# Designing a nanobody against a Winkia neuii protein

The target is the peptidoglycan binding-like domain-containing protein from Winkia neuii.

Target sequence: MPATAAAGPMSSSTASTSVSTISSQRVLSARGKCWGRVSKPITVGGEVWAPATRNGGSVNCYLEVDQINHNYAVRALQYSLKYGERISYVSIDGYYGPSVRRAISRTQNIYGLAADGVYGPATGSRMLWHHNFYGNGRWK

Starting nanobody, numbered sequentially along the chain: QVQLQESGGGLVQPGGSLRLSCAASGSISAIDGMGWYRQPPGKQREWVATIAEDGKTYYADSVKGRFAISRDNAKNTVYLQMNDLKPEDTAVYYCNAFKGLRESWGQGTQVTVSS

Backbone model:
Amino acid sequence: MPATAAAGPMSSSTASTSVSTISSQRVLSARGKCWGRVSKPITVGGEVWAPATRNGGSVNCYLEVDQINHNYAVRALQYSLKYGERISYVSIDGYYGPSVRRAISRTQNIYGLAADGVYGPATGSRMLWHHNFYGNGRWK
Amino acid sequence: QVQLQESGGGLVQPGGSLRLSCAASGSISAIDGMGWYRQPPGKQREWVATIAEDGKTYYADSVKGRFAISRDNAKNTVYLQMNDLKPEDTAVYYCNAFKGLRESWGQGTQVTVSS
Repeated sequence: MPATAAAGPMSSSTASTSVSTISSQRVLSARGKCWGRVSKPITVGGEVWAPATRNGGSVNCYLEVDQINHNYAVRALQYSLKYGERISYVSIDGYYGPSVRRAISRTQNIYGLAADGVYGPATGSRMLWHHNFYGNGRWK
Repeated sequence: QVQLQESGGGLVQPGGSLRLSCAASGSISAIDGMGWYRQPPGKQREWVATIAEDGKTYYADSVKGRFAISRDNAKNTVYLQMNDLKPEDTAVYYCNAFKGLRESWGQGTQVTVSS
């Protein structure tokens, strides 16, 4: 059987990963939860809002399921999931719910990342971000 | 529930071509896409290409321009056309299918590029 740590999201979202531990991929790729947003230049021109540790902070942070706390970092993510990755079922409401988790898993699978449904900088650097004038691009 | 069967691997000379197939069966109406990965000898599995449910295709930089992924919806089969093959393309090639957090994998098919 192929190793899931190398290729796929074997157990990141399964009951086994829910044994009260934070995904090791999330810990390795981020320095805490994103609570703000930062302006990031993208390859097609312009700048977009991206999740960050705080407003104006580092993109080196994670987002995961949280249906209780509204989070402007999540809104920034949702915007580009909907218009950059063109995932029409995503709502831009600030809550990281099942639809965001599915959209992130889909995005991760498309680019060959471990698809655990947890957003981090590895996902952010590979996905398309939407600028309403310049179109869709990756972070510079 | 999604069962995947790869075929088409074999021995080929450098510069040659090979077409891999991955037939999907079972609960296939619900998948978000299918892709190919490869595991070179002694190395970790690496992503090669993806075809999403909307038909868009995506490639690793190392294969872009040489490999082409395609899908035949009537046969529920995904293909990987591999052109201009190089010794570093030698690997076991695995097909996968994914929906949300779930993935299914085939058993793999060996591709060997050697003179």

All structures and binding outcomes here are computed predictions, and none has been checked by experiment.

## The CDR3 and CDR2 loops

What does L101V do in the binder's CDR3?

Result: Predicted binding is essentially unchanged, and the starting design remains the baseline. Like Leu101, the shorter Val101 rests against the target's Arg101 and Asp116, so either aliphatic side chain seems to serve. Elsewhere, binder Ala30 gains a backbone hydrogen bond to target Arg102 and binder Asp54 a salt bridge to target Arg106, with no net benefit.

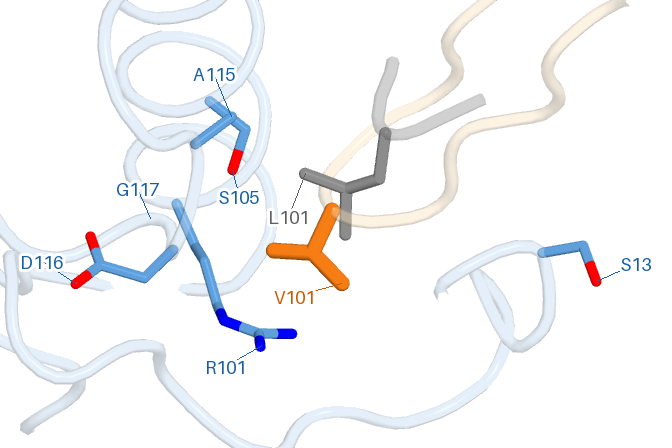
L101V is shown near target Arg101 and Asp116, with the old side chain gray, the new one orange and target residues blue. Here and below, any dashes link polar atoms that lie close in one sampled model; a bond that most other predictions lack is treated as absent in the text.

How does the design fare with E53F in CDR2?

Result: It underperforms the baseline badly in silico. The binder's Glu53 forms a salt bridge with the target's Arg106, and with Phe53 no reliable complex is predicted. An aromatic ring can stack on arginine, but here it apparently cannot stand in for a negative charge.

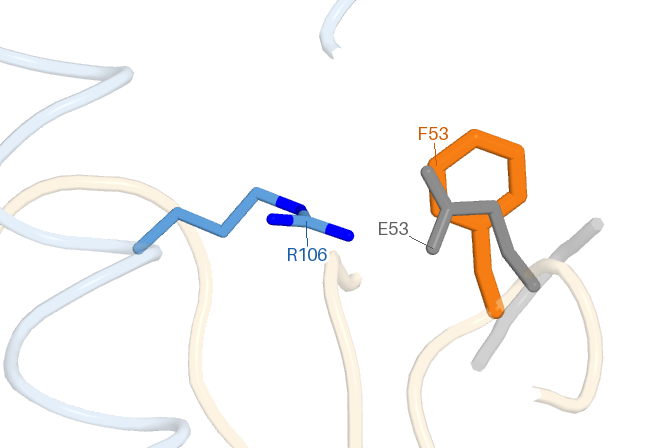
E53F is shown beside target Arg106.

What about E53Y at the same position?

Result: Predicted binding is again greatly reduced, and the nanobody cannot be placed with confidence. Tyrosine adds a hydroxyl that can form hydrogen bonds, yet it is still bulky and neutral. Both aromatic designs probably suffer from losing the charge pairing with target Arg106.

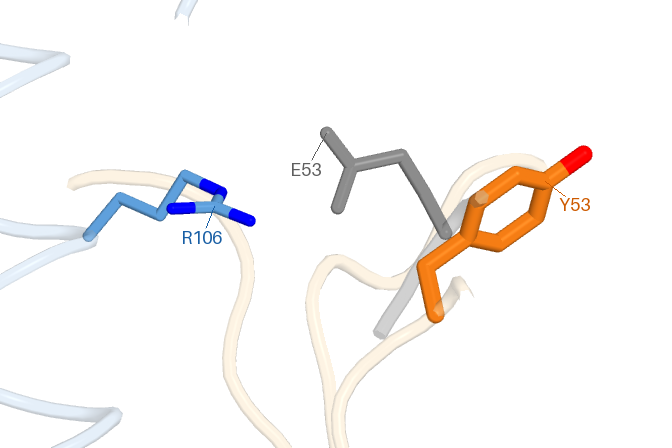
E53Y is shown beside target Arg106.

What follows from E103D in CDR3?

Result: This design falls far below the baseline in silico. The binder's Glu103 only grazes the target's Gly8, Pro9, Asn109 and Ala115, and aspartate keeps the charge while being one carbon shorter. Even so, the modelled binding mode becomes uncertain, which such faint contacts do not explain.

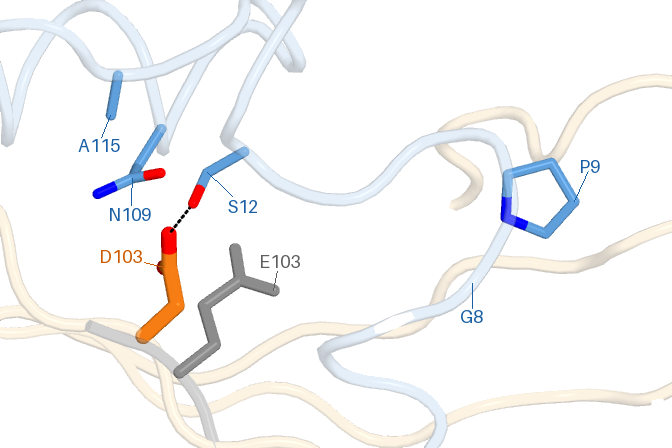
E103D is shown with target Gly8, Pro9, Asn109 and Ala115.

How does Y58R in CDR2 compare with the baseline?

Result: Predicted binding drops sharply. The binder's Tyr58 lies against the target's Ile110 and Tyr111, whereas the Arg58 design has no dependable pose. That largely nonpolar patch probably suits a flat ring better than a flexible, charged side chain.

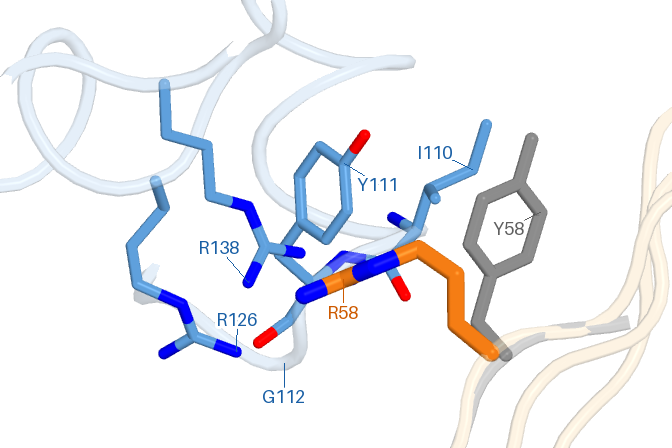
Y58R is laid onto the baseline's pose near target Ile110, Tyr111, Arg126 and Arg138.

What is the effect of F98L in CDR3?

Result: The design underperforms by a wide margin in silico, so the starting sequence is still the baseline. The binder's Phe98 presses on the target's Asn109 and Ile110, and Leu98 yields no convincing complex. Since leucine is also hydrophobic, the ring's size or shape seems to matter.

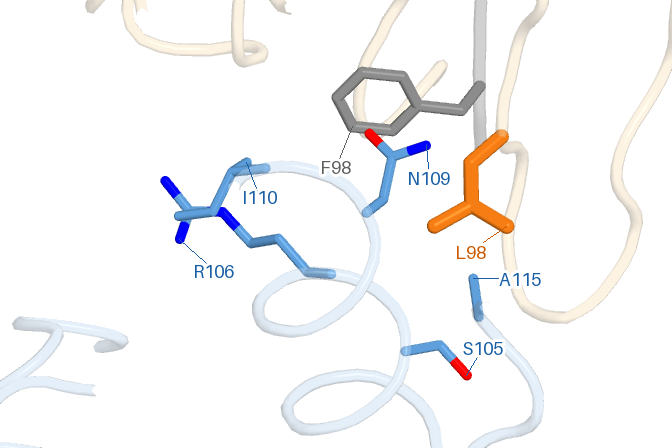
F98L is shown with target Asn109, Ile110 and their neighbours.

## Around the target's Arg102 and Asn109

What happens when A30G in CDR1 is combined with K99W in CDR3?

Result: Predicted binding is improved, and both changes enter the baseline. The binder's Ala30 has no steady contact, while Gly30 makes a backbone hydrogen bond to the target's Arg102. Trp99, like the lysine it replaces, only brushes that arginine. The nanobody also shifts, bringing its framework Trp105 against target Ser11.

Glycine may give the loop more freedom, and removing lysine may ease repulsion from the arginine, but neither change is tested alone. The hydrogen bond is unlikely to be the whole reason, since it also appears in the L101V design.

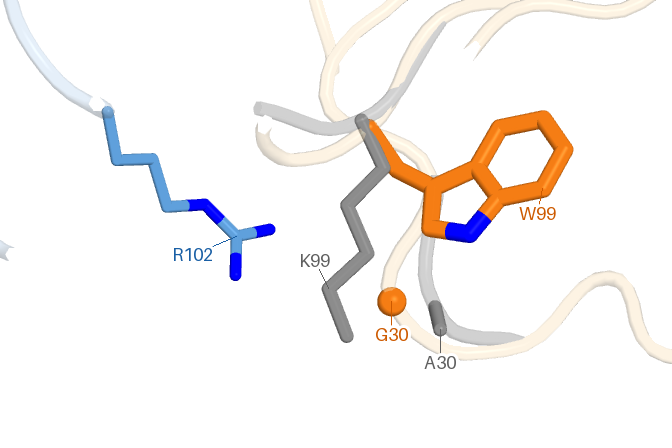
A30G and K99W are shown near target Arg102, with the old binder laid onto the new pose.

What comes of pairing D32H in CDR1 with S104L in CDR3?

Result: Predicted binding is much reduced, with no trustworthy pose. In the baseline, binder Asp32 forms a salt bridge with target Arg102 and leans on target Arg106, while binder Ser104 has no lasting contact. Trading the acid for a mostly neutral histidine is a plausible cause, though Leu104 may contribute.

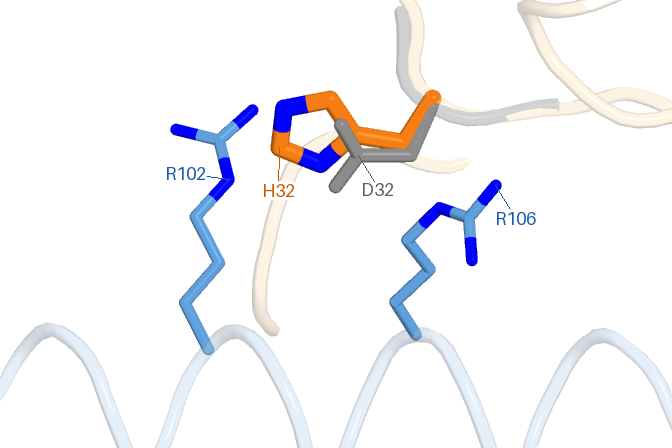
D32H is laid onto the baseline's pose beside target Arg102 and Arg106.

How does E103D behave on the baseline carrying Gly30 and Trp99?

Result: This time predicted binding is about the same, and the change is not kept. The binder's Glu103 lightly touches target Ser11 and Asn109; after a shift in pose, Asp103 skims only Ser11. The contrast with the earlier E103D design suggests that a change's effect can depend on the surrounding sequence.

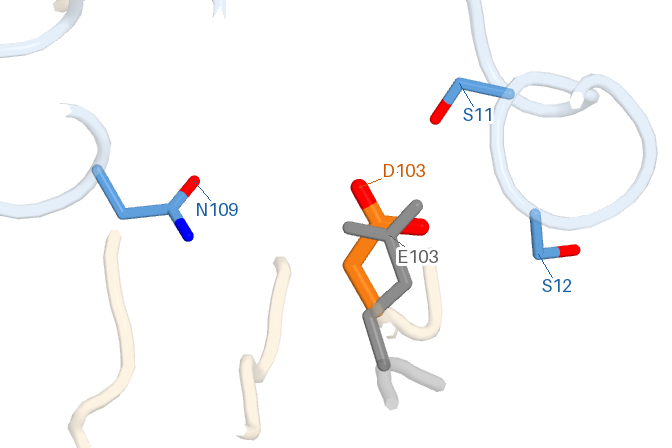
E103D is shown with target Ser11, Ser12 and Asn109.

Where does F98Q in CDR3 leave the design?

Result: It ends up far behind the baseline in silico. The binder's Phe98 sits against target Asn109, and although glutamine could in principle hydrogen-bond to asparagine, no well-defined complex emerges. Together with F98L, this suggests that the site favors a broad aromatic surface.

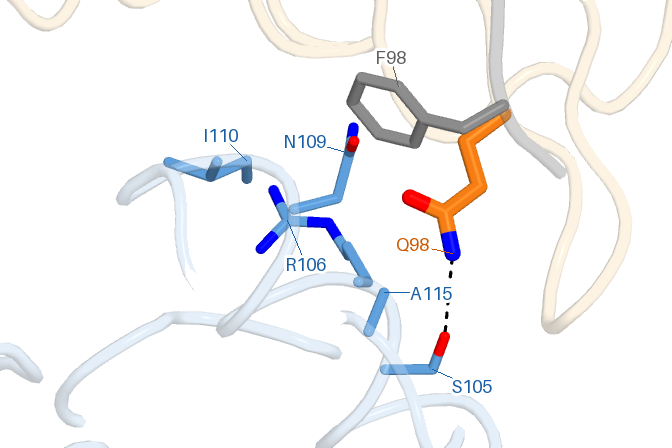
F98Q is shown with target Asn109, Ile110 and nearby residues.

## Around the target's Arg106

What do E53S and D54G do together in CDR2?

Result: The pair strongly underperforms in silico, leaving the nanobody's placement in doubt. In the baseline, binder Glu53 pairs with target Arg106, and binder Asp54 just reaches it. Removing both acids probably costs electrostatic attraction, and glycine may loosen the loop, but their effects cannot be separated.

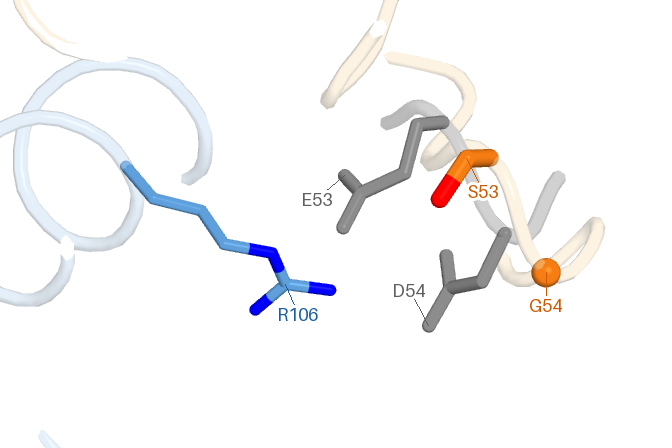
E53S and D54G are shown beside target Arg106.

And if E53S comes with W99R in CDR3?

Result: Predicted binding is reduced, though less severely, and the baseline stands. The binder's Ser53 loses the salt bridge to target Arg106 and finds no steady partner, while its Arg99 puts a positive charge near target Arg102. The pose moves, and binder Trp105 leaves target Ser11. Lost attraction and added repulsion could both play a part.

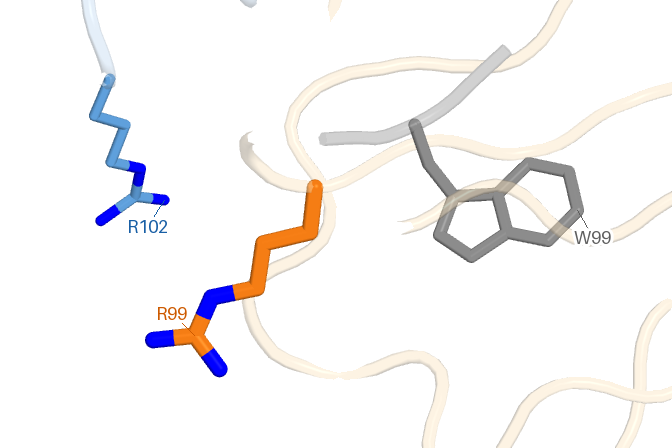
W99R is shown beside target Arg102.

## Around the target's Asn109 and Ile110

How does the design respond to E103F in CDR3?

Result: It outperforms the baseline in silico, so Phe103 is carried forward with Gly30 and Trp99. Where the binder's Glu103 only grazes target Ser11 and Asn109, the ring settles against Asn109. The nanobody repositions, and its Trp105 loses contact with target Ser11, which therefore seems dispensable. The gain may come from added packing or from removing a charge that has no partner.

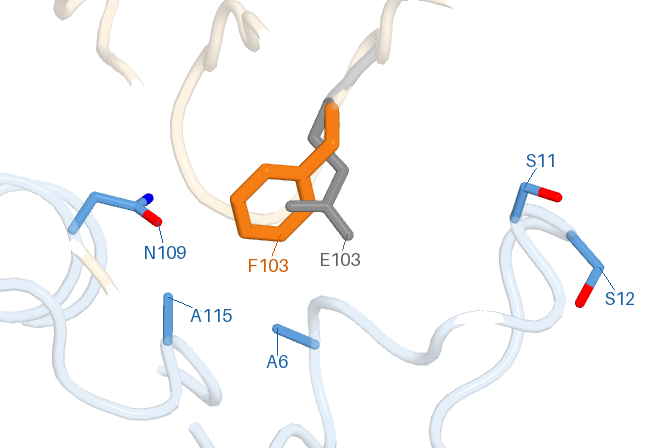
E103F is shown with target Ser11, Asn109 and Ala115.

What is the outcome of A52W with K56D in CDR2?

Result: Predicted binding falls steeply, and neither change is kept. In the baseline, binder Ala52 fits against target Ile110, and binder Lys56 lies near the like-charged target Arg86. Aspartate might be expected to relieve that repulsion, yet the pair gives no credible pose. Tryptophan may be too large for the alanine's space, and the effect of K56D alone remains unknown.

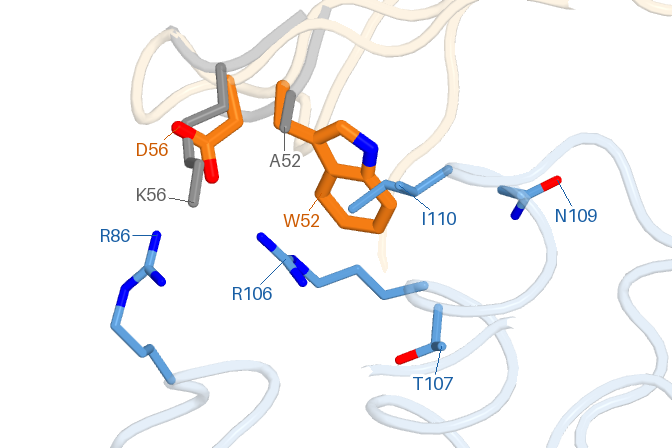
A52W and K56D are laid onto the baseline's pose near target Arg86 and Ile110.

What does F103L do in CDR3?

Result: Predicted binding is improved, and Leu103 joins the baseline. It touches target Asn109 more lightly than Phe103 does, but the pose adjusts and the binder's Phe98 regains packing against target Ile110. The smaller side chain may let the loop seat better. Both leucine and phenylalanine improve on glutamate, so being nonpolar may matter more here than direct contact.

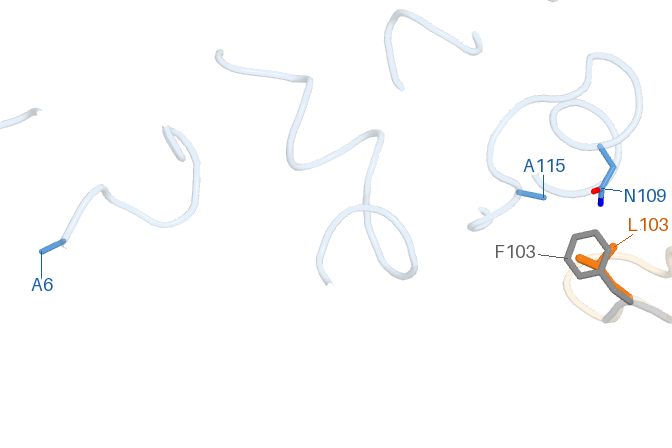
F103L is shown with target Ala6, Asn109 and Ala115.

## The whole interface

The best design carries A30G, K99W and E103L relative to the start, which it far outperforms in silico, and its interface is predicted with confidence.

Final nanobody: QVQLQESGGGLVQPGGSLRLSCAASGSISGIDGMGWYRQPPGKQREWVATIAEDGKTYYADSVKGRFAISRDNAKNTVYLQMNDLKPEDTAVYYCNAFWGLRLSWGQGTQVTVSS

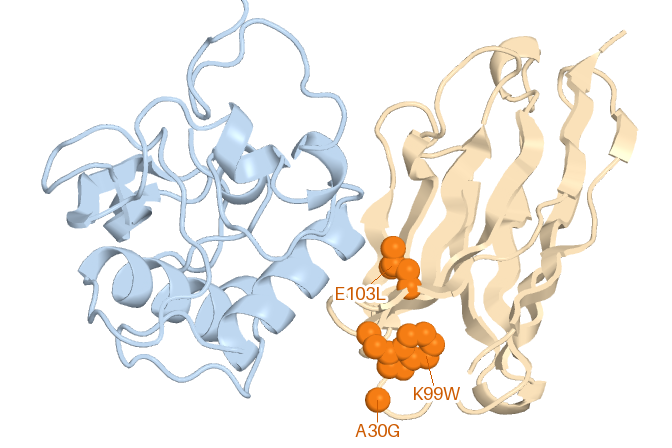
The final complex is shown with the target pale blue, the binder pale orange and the side chains that differ from the start as orange spheres.

What does this target want from a binder?

The predictions favor acidic side chains facing the target's helical arginines: binder Asp32 opposite Arg102, and binder Glu53 opposite Arg106. Backbone hydrogen bonds add to these in the final model, from binder Gly30 to target Arg102 and from binder Gly100 to target Asn109.

They also favor aromatic cover over the target's stretch from Asn109 to Gly112, supplied by the binder's Phe98, Tyr58 and Trp47, although Trp47 is never varied. The binder's small Thr50 and Ala52 fit against target Ile110, with Thr50 also hydrogen-bonding to its backbone. Elsewhere on the binder, position 101 accepts leucine or valine, leucine does best of the residues tried at 103, and Gly30 and Trp99 are favored as a pair.

The predictions argue against replacing the binder's Glu53 with an aromatic residue or giving up the rings at 58 and 98. With less certainty, because these changes come in pairs, they also discourage removing the acid at 32, placing serine at 53, adding bulk at 52, or putting arginine at 99 beside the target's Arg102.